# Fitting a minibinder to an anti-sigma factor antagonist

This site on a Streptomyces anti-sigma factor antagonist posed a problem of mixed chemistry. Greasy side chains lay among acidic loops and polar helical residues, so a binder had to cover hydrophobic surface without stranding groups that need water or a hydrogen-bond partner. All structures and binding outcomes here were computed, not measured.

Target: MSEREPNLDVDVEIRDARTAVLSVAGELDMDTAGRLADHLAEQLGEGRHHLVLDLSALGFMDSSGLNVLIRSVHRAREAGGDLYLAAPNPAVRRILEITGVTTTLPPHDHLAQALAAAGGGR

Starting binder, 68 residues: SRERARARGSRWFRRVRRRFRRGKSEEEQRELAREYYKEFLRRMGLDPDEVDPLVLSEEAFYKLLVYL

The predicted pose of the binder on its target:
Amino acid sequence: MSEREPNLDVDVEIRDARTAVLSVAGELDMDTAGRLADHLAEQLGEGRHHLVLDLSALGFMDSSGLNVLIRSVHRAREAGGDLYLAAPNPAVRRILEITGVTTTLPPHDHLAQALAAAGGGR
Amino acid sequence: SRERARARGSRWFRRVRRRFRRGKSEEEQRELAREYYKEFLRRMGLDPDEVDPLVLSEEAFYKLLVYL
């Protein structure tokens, strides 16, 4: 019988010298949120300060995941870039809305829109 | 009953949510959420008395418990 189904997968696609796309799949909770934070910090440390998070395959997020997003946008902005959220499913979008995170970190409906925003960030 | 999963934070949040739903009034739910919010901050390594304003707020934490 299968034991551990929930997990987090992060795929990193380098777009250019300043921009990376991180595609996340699975669940962001206390056990997995640190893995996403580590990937984001690694991209920042390598000079990619415009970070696009493709949320289209993310099925669940709790307070731990939200906290990583909030801290990561702060770190990206301190570095002169930004964090761009793309394509959350309805459940994740609702979580962002009800917690008020959309005020500071409004998601883009589609990845292409997030990429356009990242490319316009000077 | 032993180690079905190692999702400790996920288990903690689900247990908190279940107890949260047993609270009946909004006032009782907010008091419980405040207690669990302090524990959440400690689990993240933050002092509840010195909350970083760039961390998930207590109000947002409460709203998440209501939703999930």
């Amino acid at each position: 019988m299968s034991e551990r189904e929930p997990n987090l997968d992060v795929d990193v696609e380098i777009r250019d010298a300043r921009t990376a796309v991180l595609s996340v799949a699975g669940e962001l909770d206390m056990d997995t949120a640190g893995r996403l934070a580590d990937h984001l910090a690694e991209q920042l440390g390598e000079g990619r300060h415009h970070l696009v998070l493709d949320l289209s395959a993310l099925g669940f997020m709790d307070s731990s995941g939200l906290n990583v997003l909030i801290r990561s946008v702060h770190r990206a902005r301190e570095a002169g870039g930004d964090l761009y959220l793309a394509a959350p499913n309805p459940a994740v979008r609702r979580i962002l809305e009800i917690t008020g995170v959309t005020t500071t970190l409004p998601p883009h409906d589609h990845l292409a829109q997030a990429l356009a925003a990242a490319g316009g960030g000077r | 009953s032993r180690e079905r999963a190692r999702a400790r934070g996920s288990r903690w949040f689900r247990r908190v949510r279940r107890r949260f739903r047993r609270g009946k009034s909004e006032e009782e739910q907010r008091e419980l959420a405040r207690e669990y919010y302090k524990e959440f901050l400690r689990r993240m390594g933050l002092d509840p008395d010195e909350v970083d304003p760039l961390v998930l707020s207590e109000e947002a934490f409460y709203k998440l418990l209501v939703y999930l």

Each step made substitutions in the parent, the best binder so far, and only improvements were carried forward.

## Step 1: Ala7Val/Leu64Phe/Leu68Gln

When Ala7Val/Leu64Phe/Leu68Gln was introduced, predicted binding weakened greatly. Leu64, in the binder's fourth helix, had nestled against target Asp62, Ser63, Ile95 and Thr99, while the terminal Leu68 met target Phe60. The variant could not be placed reliably, so crowding by the new ring was only one possibility.

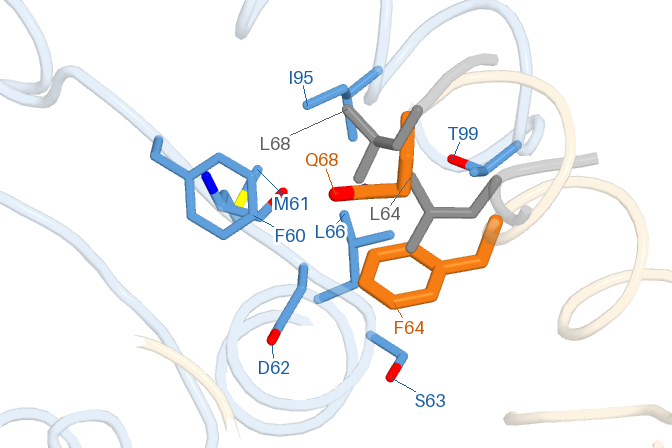
Leu64Phe/Leu68Gln overlaid on the parent's pose near target Phe60 and Ile95, with old side chains gray, new ones orange and target residues blue. In every panel, a dashed line is a polar contact in that particular model; only those that persist from model to model count as bonds in the text.

## Step 2: Met44His/Val55Tyr/Leu56Glu/Phe61Tyr

Met44His/Val55Tyr/Leu56Glu/Phe61Tyr made for a far worse predicted binder, with no dependable binding geometry. The binder's loop residue Leu56 had lain against target Ser63, Leu66 and Ile70. A carboxylate would probably be costly in that largely greasy spot.

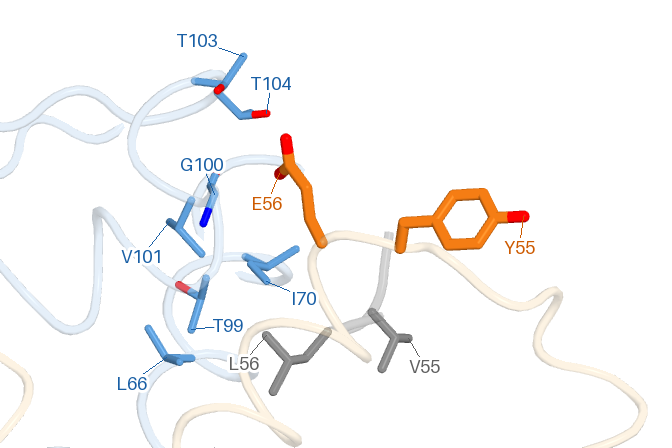
Leu56Glu/Val55Tyr on the parent's pose, near target Leu66 and Ile70.

## Step 3: Phe13Val/Met44Leu/Leu46Ile/Leu54Gln

In simulations, Phe13Val/Met44Leu/Leu46Ile/Leu54Gln bound much less favorably than the parent. Binder Phe13, Met44 and Leu54 had rested on target Asp62, Asn67 and His74, respectively. Several contacts may have suffered at once, but the new complex was too uncertain to tell.

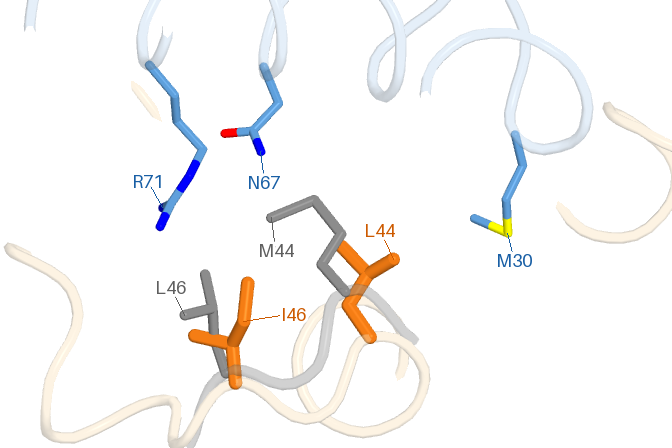
Met44Leu/Leu46Ile on the parent's pose, near target Met30, Asn67 and Arg71.

## Step 4: Arg19Glu/Lys24Glu/Phe40Trp/Leu46Tyr

Arg19Glu/Lys24Glu/Phe40Trp/Leu46Tyr was expected to make binding much stronger, and the variant became the parent. In the binder's third helix, Phe40 had simply packed against target Met30, Ser63 and Ser64, whereas Trp40 hydrogen-bonded to both serines. In the following loop, Leu46 had grazed target Arg71, while Tyr46 lay against it and hydrogen-bonded to target Asn67.

Rings bearing an NH or hydroxyl can cover a polar helix while satisfying its side chains, which plausibly explained the gain. Neither glutamate kept steady contact with the target, though no substitution was tested alone.

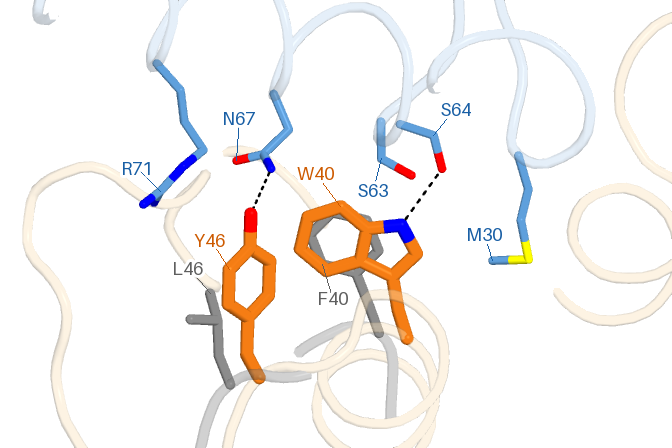
Phe40Trp/Leu46Tyr beside target Ser63, Ser64, Asn67 and Arg71.

## Step 5: Gly9Lys/Met44Thr/Leu56Tyr/Lys63Met

Modelled binding after Gly9Lys/Met44Thr/Leu56Tyr/Lys63Met was far worse than the parent's, and no trustworthy pose emerged. Binder Gly9 had made a backbone hydrogen bond to target Glu27, and binder Leu56 another to target Asn67. Larger side chains may have distorted either loop.

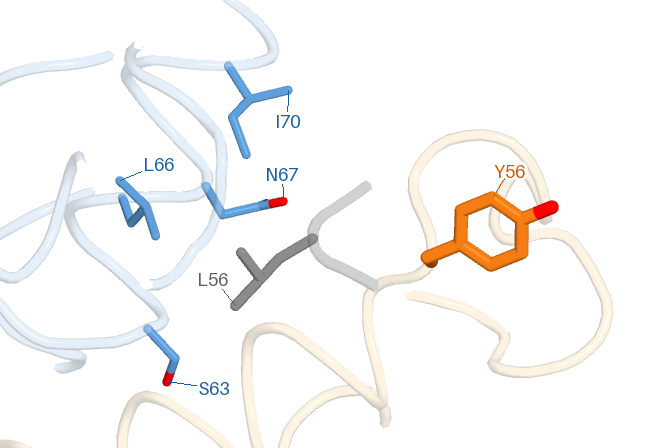
Leu56Tyr on the parent's pose, near target Leu66, Asn67 and Ile70.

## Step 6: Tyr46Phe/Leu64Ile/Tyr67Phe

Introducing Tyr46Phe/Leu64Ile/Tyr67Phe sharply weakened predicted binding and left the binder's placement unresolved. Two binder hydroxyls disappeared: that of Tyr46, the hydrogen-bond partner of target Asn67, and that of Tyr67, which had lain across target Arg94, Ile95 and Ile98. Their effects could not be separated from the reshaping at binder position 64.

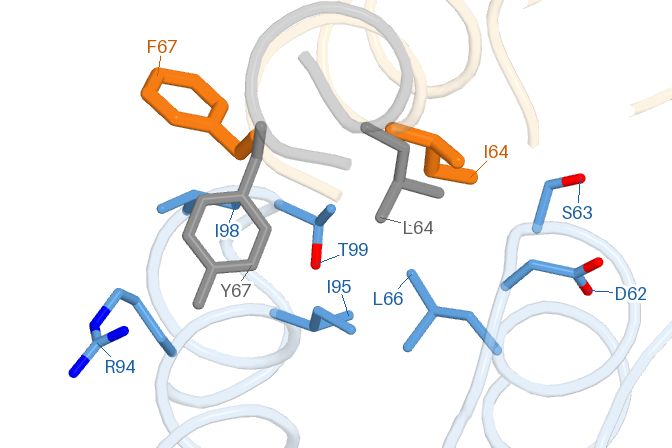
Leu64Ile/Tyr67Phe on the parent's pose, near target Arg94, Ile95 and Ile98.

## Step 7: Tyr46Phe/Leu54His

Tyr46Phe/Leu54His made for a much poorer binder in the calculations, without a credible pose. A second loss involving Tyr46Phe suggested that the hydrogen bond to target Asn67 mattered, although replacing binder Leu54 beside target His74 could also have hurt.

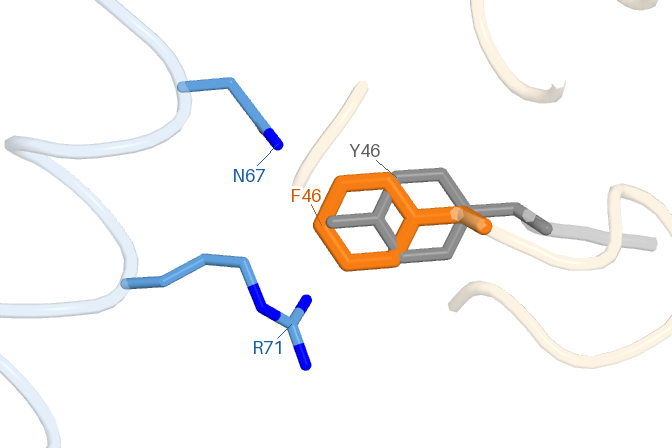
Tyr46Phe on the parent's pose, near target Asn67 and Arg71.

## Step 8: Phe61Pro/Leu64Phe

The simulated Phe61Pro/Leu64Phe variant bound far less favorably and could not be positioned with confidence. Both original residues had touched target Ser63 from the binder's fourth helix. Proline may have disturbed that helix, and phenylalanine may again have been too bulky near target Ile95.

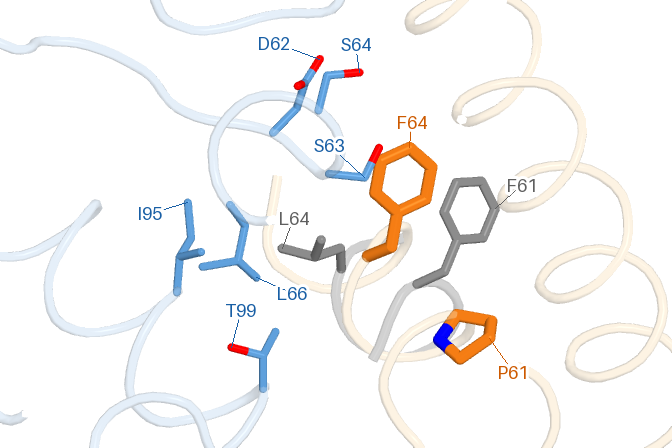
Leu64Phe/Phe61Pro on the parent's pose, near target Ser63, Leu66 and Ile95.

## Step 9: Glu50Asn/Asp52Pro/Leu54Asp

There was reason to expect stronger binding from Glu50Asn/Asp52Pro/Leu54Asp, and all three were kept. The salt bridge to target Arg71 moved along the binder loop from Asp52 to Asp54, which also retained leucine's contact with target His74. Binder Pro52 only brushed the arginine, and position 50 still made no lasting contact. The acid was perhaps better placed, and proline may have stiffened the loop.

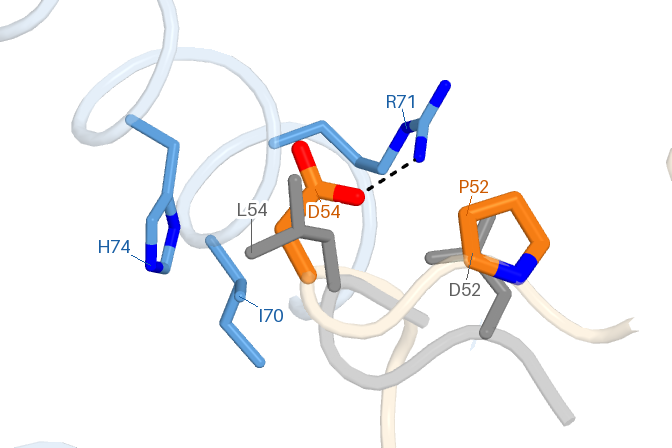
Leu54Asp/Asp52Pro beside target Arg71 and His74.

## Step 10: Lys63Leu/Leu64Ile

Computed binding after Lys63Leu/Leu64Ile was better than the parent's, so both were carried forward. Binder Lys63 had scarcely reached target Ile98, whereas leucine settled against it, a natural hydrophobic pairing. Binder Ile64 kept target Ser63, Ile95 and Thr99 and added Asp62. Isoleucine was thus acceptable here, shifting suspicion for step 6 toward the lost hydroxyls.

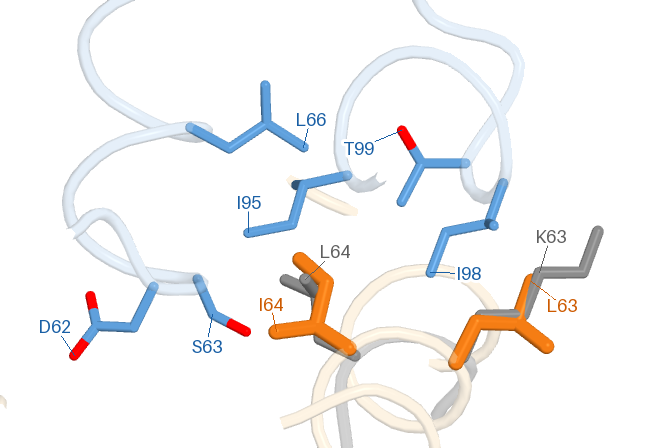
Leu64Ile/Lys63Leu beside target Ile95, Ile98 and Thr99.

## Step 11: Val55Ala/Ile64Ala

When Val55Ala/Ile64Ala entered the parent, predicted binding fell steeply. Binder Val55 had leaned on target Arg71, a contact that alanine lost, and binder Ala64 only skimmed the surface isoleucine had covered. Methyl groups were apparently too small to maintain the packing.

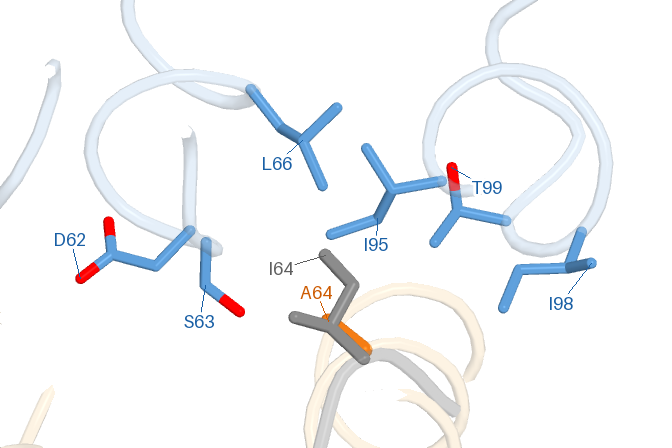
Ile64Ala beside target Ser63, Leu66, Ile95 and Thr99.

## Step 12: Phe13Leu/Arg43Met/Leu56Met

Phe13Leu/Arg43Met/Leu56Met made for a worse predicted binder. Binder Met56 kept leucine's contacts and added target Ile70, and binder Met43 still met target Met30. However, binder Leu13 and Arg8 both lost target Phe60, and Arg8 gave up its salt bridge to target Glu27. Those losses may have outweighed the added packing.

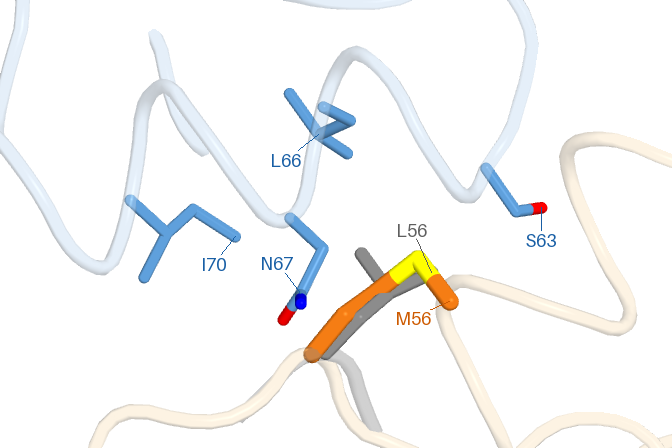
Leu56Met beside target Leu66, Asn67 and Ile70.

## Step 13: Asp54Glu/Val55Met/Leu56Ile/Ile64Phe

In simulations, Asp54Glu/Val55Met/Leu56Ile/Ile64Phe bound much less favorably, with no reliable complex to inspect. Three substitutions altered the binder loop along target Asn67 and Arg71. The fourth put phenylalanine at binder position 64, where it again accompanied a large loss, consistent with limited room.

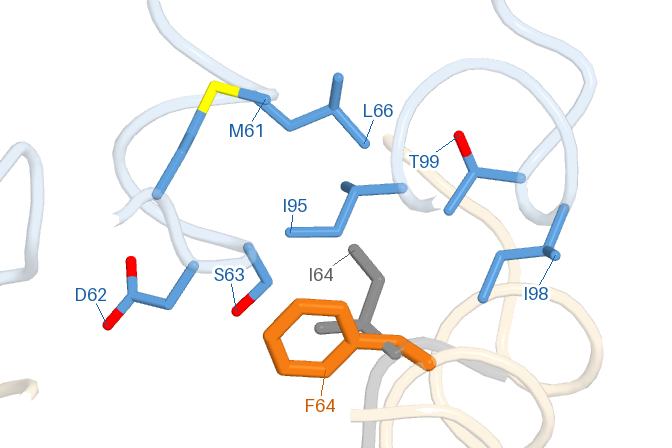
Ile64Phe on the parent's pose, near target Ser63, Ile95 and Thr99.

## Step 14: Gly9His/Trp12Met

Gly9His/Trp12Met was expected to make binding far weaker. Binder Met12 still touched target Met30, and binder His9 reached target Phe60, but the backbone hydrogen bonds from binder positions 9 and 10 to target Glu27 and Asp29 vanished. Glycine may have permitted a loop shape that histidine could not adopt.

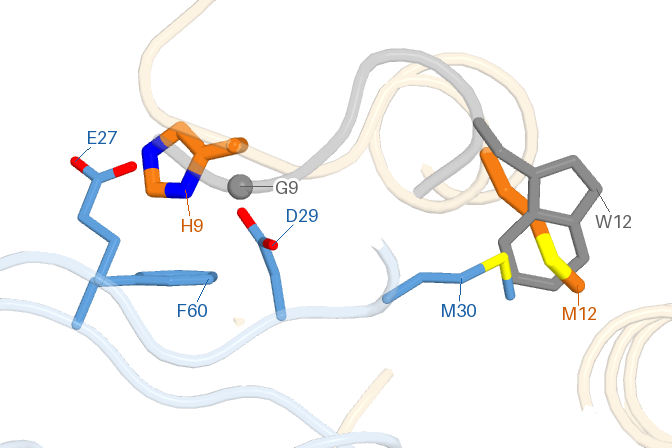
Gly9His/Trp12Met beside target Glu27, Asp29, Met30 and Phe60.

## Step 15: Leu56Tyr/Leu63Val/Tyr67Leu/Leu68Tyr

Modelled binding after Leu56Tyr/Leu63Val/Tyr67Leu/Leu68Tyr was far worse than the parent's. Binder Tyr56 and Tyr68 gained hydrogen bonds to target Ser63 and the Met61 backbone, respectively. Yet binder Ile64 lost target Asp62 and Ser63, and binder Leu67 missed target Ala91. The new bonds seemingly could not pay for disturbed packing.

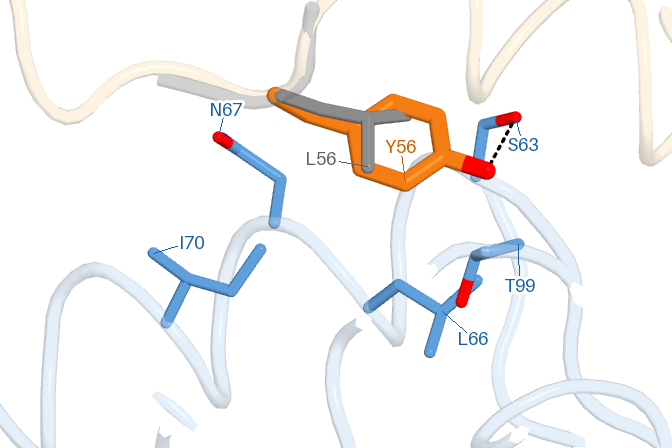
Leu56Tyr beside target Ser63, Leu66 and Asn67.

## Step 16: Arg8Tyr/Arg43Met

Introducing Arg8Tyr/Arg43Met weakened predicted binding. Binder Tyr8 stayed against target Phe60 but, being neutral, could not replace arginine's salt bridge to target Glu27. Binder Met43 kept target Met30, while its neighbours Trp40 and Met44 lost it. As in step 12, Arg43Met coincided with a broken bridge, so either could have been responsible.

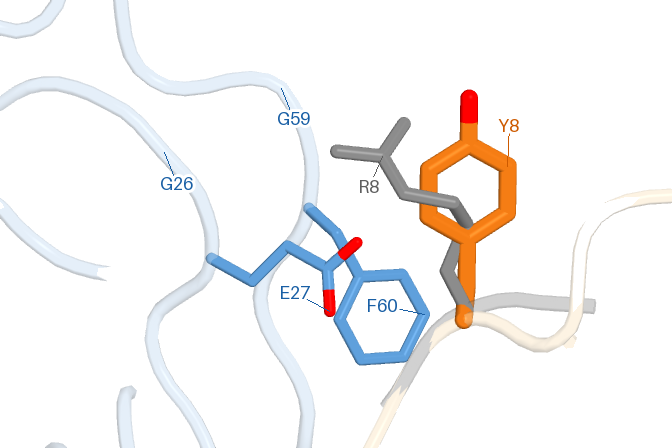
Arg8Tyr beside target Glu27 and Phe60.

## Step 17: Phe13Leu/Phe61Tyr

Phe13Leu/Phe61Tyr made for essentially unchanged predicted binding, and the parent stayed. Binder Leu13 preserved the contacts with target Phe60 and Asp62, and binder Tyr61 still met target Ser63. This suggested that Phe13Leu alone had not caused the decline in step 12.

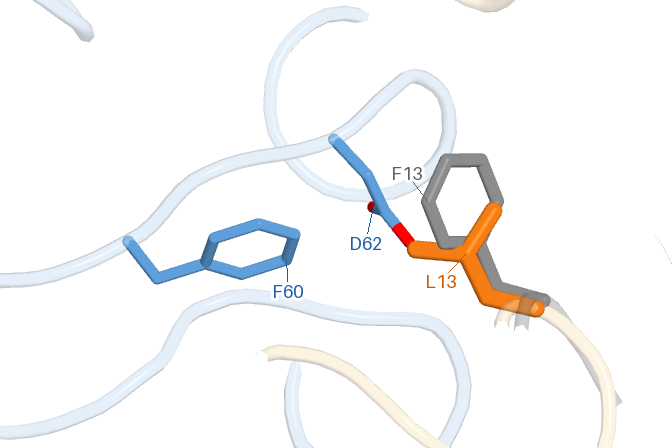
Phe13Leu beside target Phe60 and Asp62.

## The resulting design

The best design came from step 10 and carried Arg19Glu/Lys24Glu/Phe40Trp/Leu46Tyr/Glu50Asn/Asp52Pro/Leu54Asp/Lys63Leu/Leu64Ile. It was predicted to bind far better than the start, through a confidently modelled interface.

Final binder: SRERARARGSRWFRRVRREFRRGESEEEQRELAREYYKEWLRRMGYDPDNVPPDVLSEEAFYLILVYL

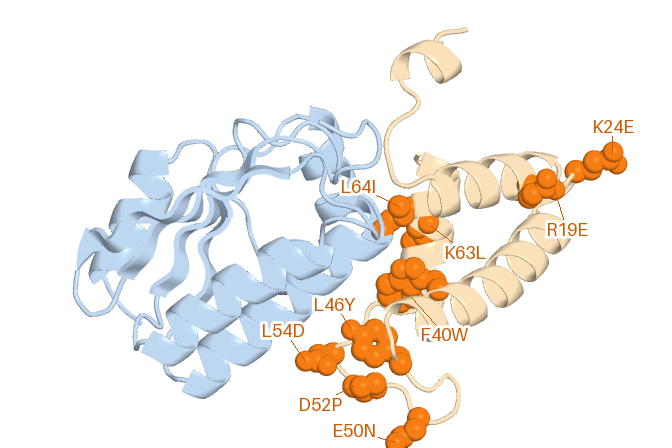
The whole final complex, with the target pale blue, the binder pale orange and side chains that differ from the start as orange spheres.

## What this target wants

Along the target's polar helix face of Ser64, Asn67 and Arg71, the predictions favored hydrogen-bonding aromatics at binder positions 40 and 46, and aspartate at 54 to pair with the arginine. Around target Leu66, Ile95 and Ile98, they favored medium-sized aliphatic residues on the binder, namely Leu56, Leu63 and Ile64, flanked by Tyr67 and Leu68. At the target's acidic Glu27 and Asp29, they favored keeping binder Arg8 for its charge and Gly9 and Ser10 for their backbone hydrogen bonds.

Because substitutions always came in groups, these preferences remained inferences. The predictions argued against phenylalanine or alanine at binder position 64, replacing Leu56, removing the Tyr46 hydroxyl, disturbing the loop around Gly9 and possibly Arg43Met. Extra hydrogen bonds appeared worthwhile only where the surrounding packing survived.